# Minibinder substitutions against a WXG100 protein

The target is a WXG100 family type VII secretion target from Mesobacillus zeae.

Target sequence: MESTETRELSRAFAEATMDAYEKQRKLLSDIQNYANDWSGKARDEFDALVNEVEVLFHHHITDLNDISNELLAAAGEIDRVREEIERQKEQERLRSLTYGASRDFYSV

Starting binder sequence: MVDFLREALEDFEDNMEDQEEYEERIEELIKENSKYAGRLISLYRNSVDTDSEIYEALKELKRAAEDVERRRRRKRRRRRRR

A model of the two together, with the target as the first chain:
Amino acid sequence: MESTETRELSRAFAEATMDAYEKQRKLLSDIQNYANDWSGKARDEFDALVNEVEVLFHHHITDLNDISNELLAAAGEIDRVREEIERQKEQERLRSLTYGASRDFYSV
Amino acid sequence: MVDFLREALEDFEDNMEDQEEYEERIEELIKENSKYAGRLISLYRNSVDTDSEIYEALKELKRAAEDVERRRRRKRRRRRRR
């Protein structure tokens, strides 16, 4: 996978992170508006489920963000390795010329 | 009504369908750069598991909301008969 494709995937997960955050915000707002006049034991049980959903959303958002950052770091490393390989190839070419040994490399 | 919870469930069904595309792209990266394989696999698997857990939790929340609505409808009928 090239670094460009890796960065595109990182951006997709960054977008997914923001989408999950917006979904959480909207859901919690809708719940409060919907259950505003609810009370008693049934409301307490409902609130416990809401808290579970909120915790799961937080973990999901954190994981999506971490995936995005890890992919971005991977893209940078792919670029660094490519630059090093190109540098090594140029050094080998120059050494071959400096040695005055122009062997036949035409067939490779 | 609990229409907003049905909407949230539908949104998460769409997310689950998108996961196959992301999985294929992450696997391709892993094949080319094994250095990142362990952490990316772990993070992605956690994300998939959490997404499924949210979906199931939303189903439970919707059921609980429907129970509250049924109880409130019974109370309204009893008030009318006073």
């Amino acid at each position: 996978m090239e670094s460009t494709e890796t960065r595109e995937l990182s951006r997709a997960f960054a977008e997914a992170t923001m989408d999950a955050y917006e979904k959480q915000r909207k859901l919690l707002s809708d719940i409060q508006n919907y259950a505003n006049d609810w009370s008693g034991k049934a409301r307490d049980e409902f609130d416990a489920l809401v808290n579970e959903v909120e915790v799961l959303f937080h973990h999901h958002i954190t994981d999506l963000n971490d995936i995005s950052n890890e992919l971005l770091a991977a893209a940078g490393e792919i670029d660094r390795v490519r630059e090093e390989i190109e540098r090594q190839k140029e050094q080998e070419r120059l050494r071959s010329l400096t040695y005055g040994a122009s062997r036949d490399f035409y067939s490779v | 009504m609990v229409d907003f919870l049905r909407e949230a469930l539908e949104d998460f069904e769409d997310n689950m369908e998108d996961q196959e595309e992301y999985e294929e792209r992450i696997e391709e990266l892993i094949k080319e750069n094994s250095k990142y394989a362990g952490r990316l696999i772990s993070l992605y698997r956690n994300s998939v598991d959490t997404d499924s857990e949210i979906y199931e939790a939303l189903k439970e929340l919707k059921r609980a909301a429907e129970d509250v609505e049924r109880r409130r409808r019974r109370k309204r009928r009893r008030r009318r008969r006073r």

Everything said here about binding comes from computed structures and outcomes, not from measurements.

## Y22R, Y44W and E60K

Against the starting binder, the first reference, this mutant has a strongly negative predicted effect. In binder helix 1, Y22 lies against target A12 and F13, whereas arginine finds no lasting partner. In helix 2, W44 still meets target F13, and K60 removes a like-charge pairing with target E52 but only grazes L49. Losing the aromatic packing at 22 is a plausible cause, though no substitution is isolated.

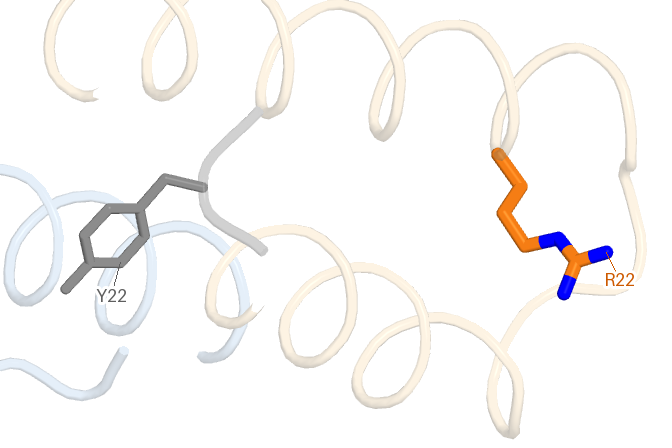
Y22R, with the old binder overlaid on the new pose, the old side chain gray and the new one orange; no target residue (otherwise blue) is near enough to draw. Throughout, dashed lines are the polar contacts of just the one model drawn; the text counts only contacts that most of the models share.

## R39D and E60R

The predicted effect of this helix 2 pair is negative. Binder R39 forms a salt bridge with target E70, and aspartate turns that into a meeting of like charges. R60 does the reverse, gaining a salt bridge with target E52 and contact with L49. The loss at 39 may outweigh that gain, and the reference stays.

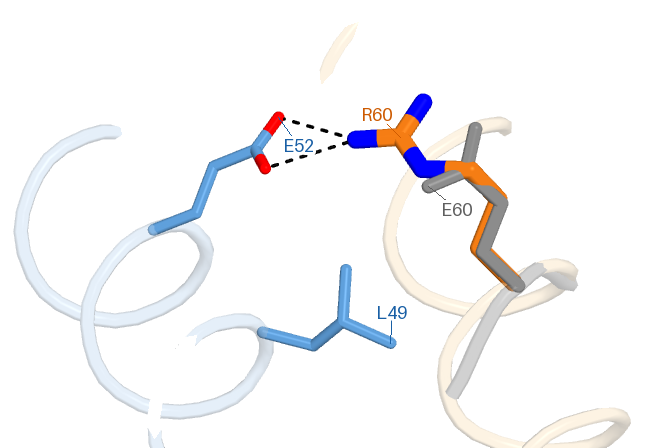
E60R with target L49 and E52.

## Y36H

This substitution has a positive predicted effect and becomes the reference. Near the start of binder helix 2, tyrosine rests on target A74 and E77. Histidine keeps A74, adds A73 and hydrogen-bonds to E70. The smaller, polar ring appears better suited to a patch that combines short alanines with an acidic side chain.

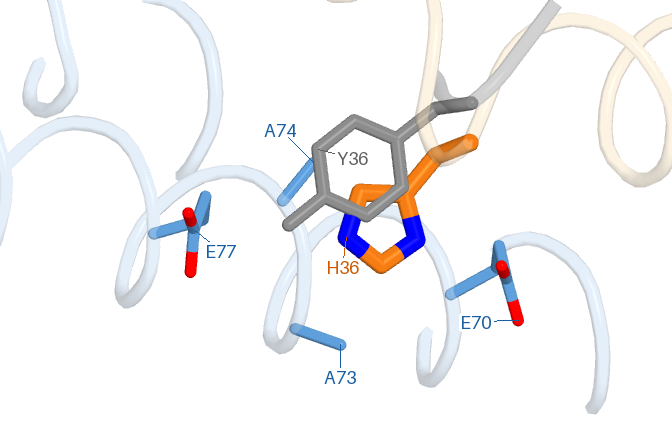
Y36H with target E70, A73, A74 and E77.

## A8T

The predicted effect is neutral, so the substitution is not kept. A8, in binder helix 1, has no persistent target contact, and the larger threonine only brushes target L27, apparently too lightly to matter.

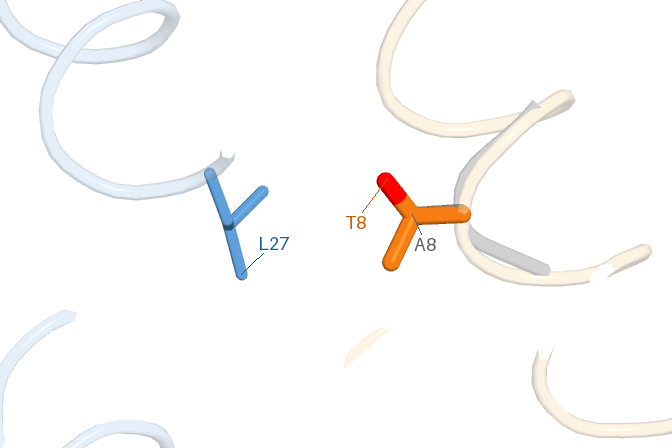
A8T with target L27.

## S47A and T50Y

Together, these helix 2 substitutions have a neutral predicted effect and are set aside. Binder residue 47 hydrogen-bonds to target H60 through its backbone, which alanine does too. Tyrosine keeps the contacts of T50 with target L56, H59 and H60 and extends to D63, while binder R39 loses a salt bridge with target D66.

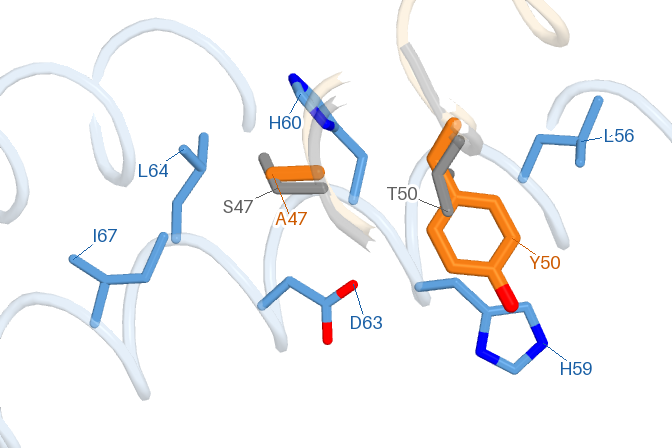
T50Y and S47A with target L56, H59, H60 and D63.

## L29V and V68H

Here the predicted effect is positive, and both substitutions enter the reference. In binder helix 1, valine keeps the leucine's contact with target T6 and also meets hydrophobic L71. In helix 2, histidine lies against target W38 as valine did, but its polar ring adds a hydrogen bond. Elsewhere, binder N33 gains contact with target A74, and the backbone of binder A65 hydrogen-bonds to target Y34. Either substitution could account for the improvement.

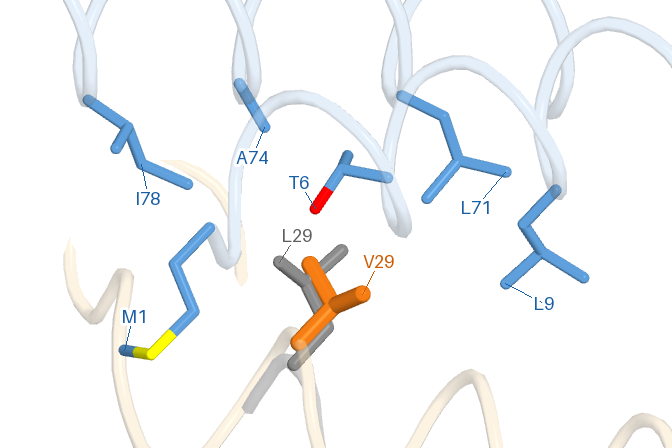
L29V with target M1, T6, L9 and L71.

## D11E, S47A and T50Y

This mutant is neutral in predicted effect, and the reference stands. D11, in binder helix 1, sits against target K23; the longer glutamate keeps the charge but makes only faint contact. A47 retains the backbone bond to target H60, and Y50 spreads to H59 and D63 with no evident return.

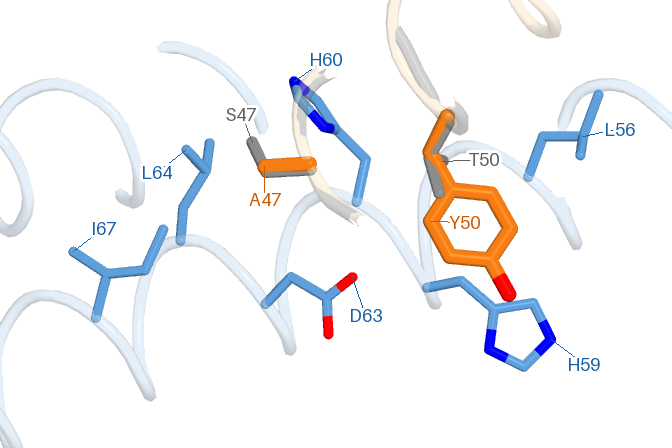
T50Y and S47A with target L56, H59, H60 and D63.

## N33S

The predicted effect is strongly negative, so asparagine stays. N33, in the loop between the binder's helices, nestles against target A74 and hydrogen-bonds to its backbone. With serine, the binder cannot be placed reliably on the target. The shorter side chain probably cannot reach that backbone, which suggests that this small contact is an anchor.

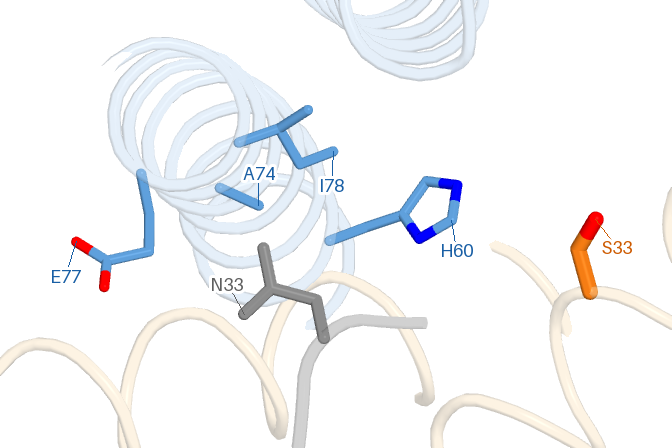
N33S, overlaid on the earlier design's pose, with target A74, E77 and I78.

## F12Q, I30A and E53Q

A positive predicted effect makes this mutant the reference. In binder helix 1, Q12 keeps only a trace of the phenylalanine's contact with target F57, and position 30 has no lasting contact before or after. In helix 2, Q53 touches target L56 as glutamate did, without the charge. Binder Y22 gains contact with target A12, and binder D51 a hydrogen bond to target H60. The contacts at the substituted positions do not explain the improvement.

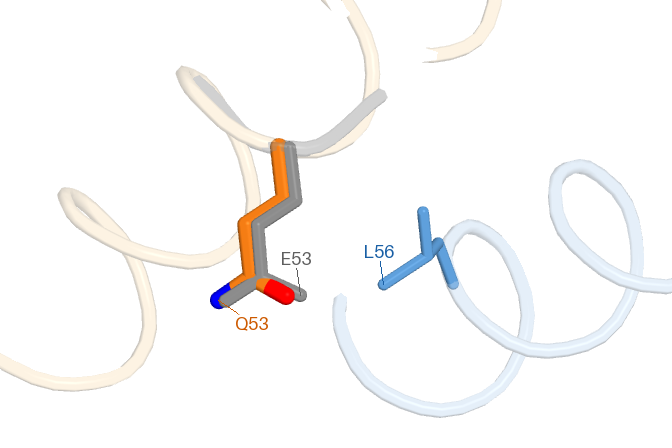
E53Q with target L56.

## N15D, N33S and A57G

The predicted effect is strongly negative, and none of these is retained. D15, in binder helix 1, turns a faint contact with target K23 into a salt bridge. S33 hydrogen-bonds to target E77 in place of the A74 backbone. In helix 2, G57 loses light contacts with target E52 and L56, and glycine also tends to destabilize helices. N33S is the likeliest cause, given its effect alone.

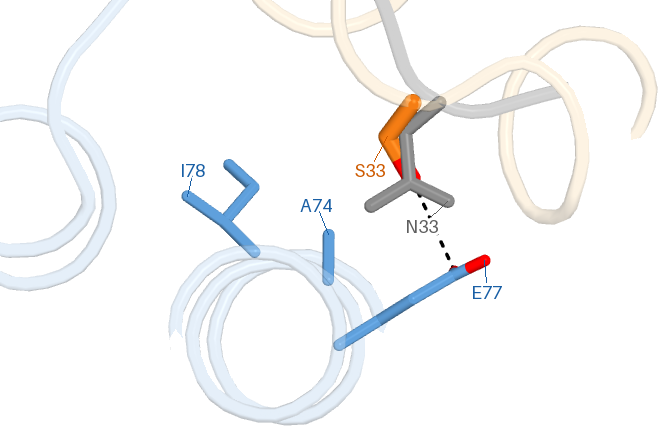
N33S with target A74, E77 and I78.

## R25L, G38E and E60N

These substitutions give a neutral predicted effect and leave the reference unchanged. In binder helix 1, leucine covers target M1 and L9 as arginine did, so the charge at 25 seems dispensable. In helix 2, position 38 stays clear of the target, and N60 has a weaker contact with target L49 than glutamate has.

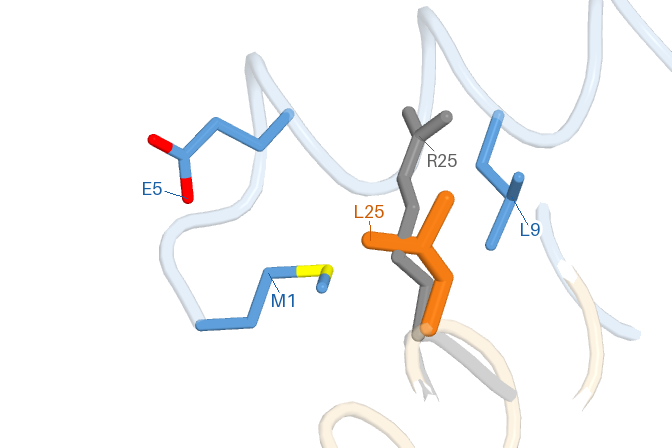
R25L with target M1, E5 and L9.

## R39T, Q53W and H68M

For this helix 2 mutant the predicted effect is strongly negative, and it is dropped. In the reference, binder R39 forms salt bridges with target D66 and E70, Q53 touches target L56, and H68 hydrogen-bonds to target W38. Threonine cannot supply the charge, tryptophan adds bulk, and methionine is a poor hydrogen-bonding partner. The mutant has no dependable modelled placement, and the cause cannot be assigned to one substitution.

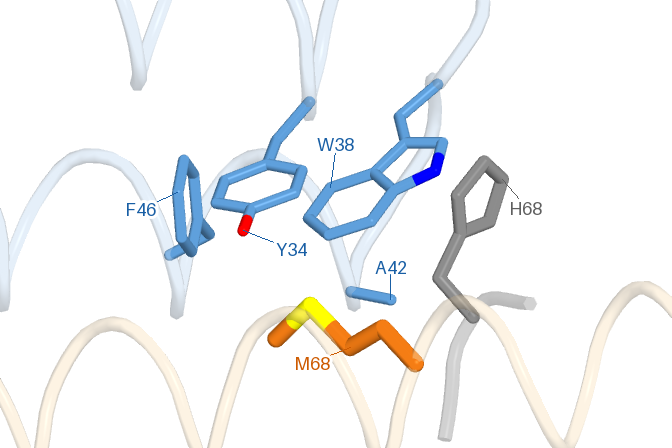
H68M with target Y34, W38, A42 and F46.

## S47A and T50Y

On the current reference, the pair's predicted effect is again neutral, and it is not adopted. Binder S47 now also hydrogen-bonds to target H60 through its side chain, which alanine cannot do. Y50 again adds target H59 and D63. Either both changes matter little or they offset each other.

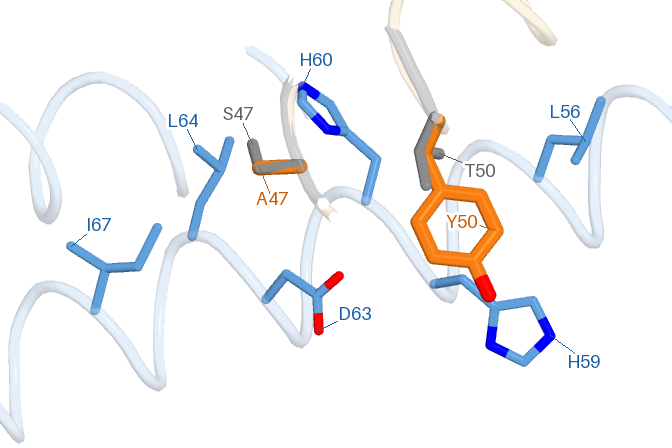
T50Y and S47A with target L56, H59, H60 and D63.

## N33S

Alone on this reference, the substitution has a strongly negative predicted effect and is rejected. Without the asparagine that bonds to the backbone of target A74, the binder's placement again becomes uncertain. The substitutions adopted in the meantime do not compensate.

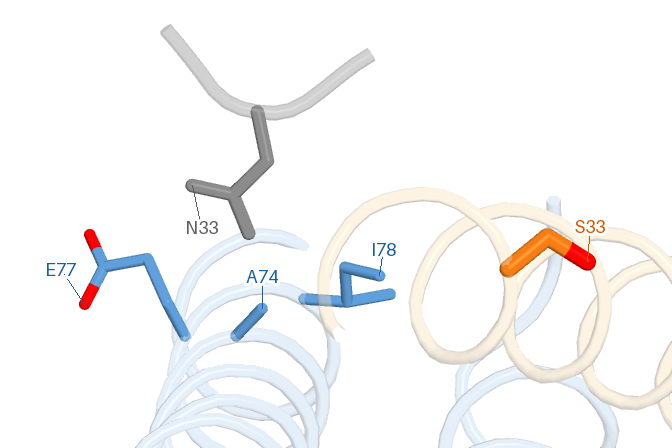
N33S, overlaid on the earlier design's pose, with target A74, E77 and I78.

## N33F and L43F

The predicted effect is strongly negative, so the reference holds. Phenylalanine in the binder loop has no side-chain group to bond with the backbone of target A74. In helix 2, a bulkier ring replaces the leucine lying against target D66 and I67. No reliable complex emerges, which fits a need for asparagine at 33, although L43F may contribute.

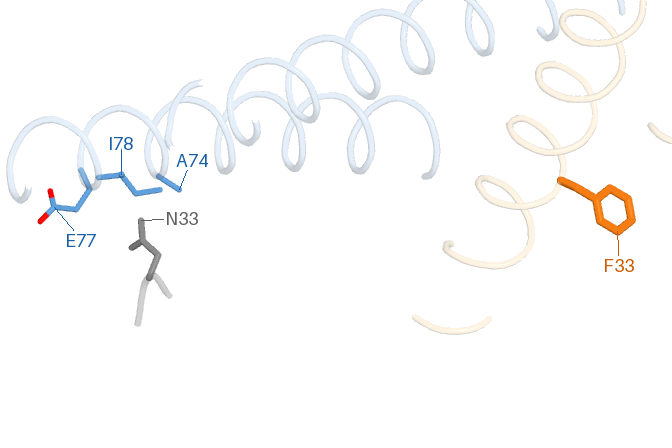
N33F, overlaid on the earlier design's pose, with target A74, E77 and I78.

## D11E, Q19E and D51E

This mutant's predicted effect is neutral, and it is not carried forward. In binder helix 1, E11 sits more closely against target K23, while E19 loses the glutamine's faint contacts with target H60 and L64. In helix 2, E51 keeps the aspartate's hydrogen bond to target H60, suggesting that either acid can serve.

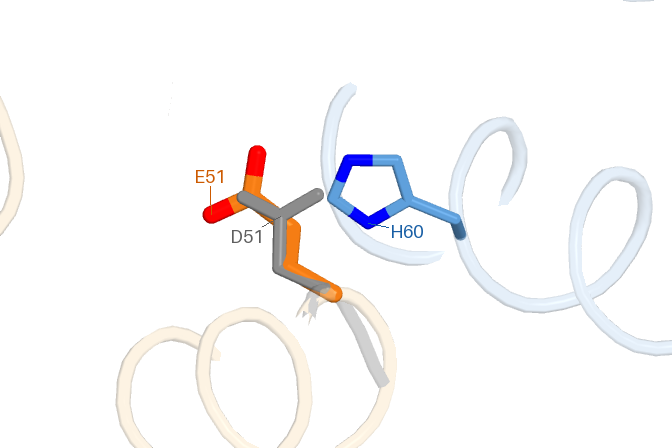
D51E with target H60.

## What the predictions favor

The best design carries F12Q, L29V, I30A, Y36H, E53Q and V68H. Relative to the start, the predicted effect is strongly positive, and the interface is modelled with confidence.

Best binder sequence: MVDFLREALEDQEDNMEDQEEYEERIEEVAKENSKHAGRLISLYRNSVDTDSQIYEALKELKRAAEDHERRRRRKRRRRRRR

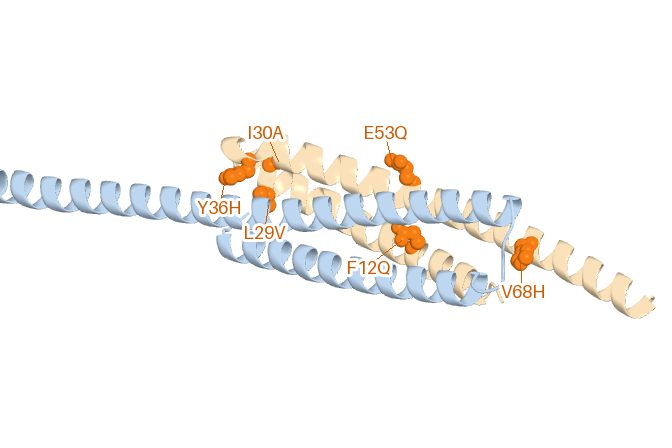
The whole final complex, with the target pale blue, the binder pale orange and side chains that differ from the start as orange spheres.

The predictions favor precise polar contacts around the binder's loop. The clearest are asparagine at 33, bonding to the backbone of target A74, and histidine at 36, bonding to target E70. Arginine at 39 suits acidic target D66 and E70, and histidine at 68 suits target W38, though neither is tested alone.

Hydrophobic side chains carry much of the remaining interface. Binder Y22, I26, V29, L40 and Y44 cover the patch formed by target L9, F13 and L71. Binder I54, L58 and L61 line the target stretch from F46 to H60, and binder F4 meets target L27, I31 and Y34. Most of these are never varied, so their importance is inferred from contacts.

Above all, the predictions argue against replacing binder N33. They also caution against removing the positive charge at 39 or the aromatic ring at 22, although those changes occur only in combinations. Mutants that add bulk at 8 or 50, or a salt bridge at 15 or 60, bring no predicted gain.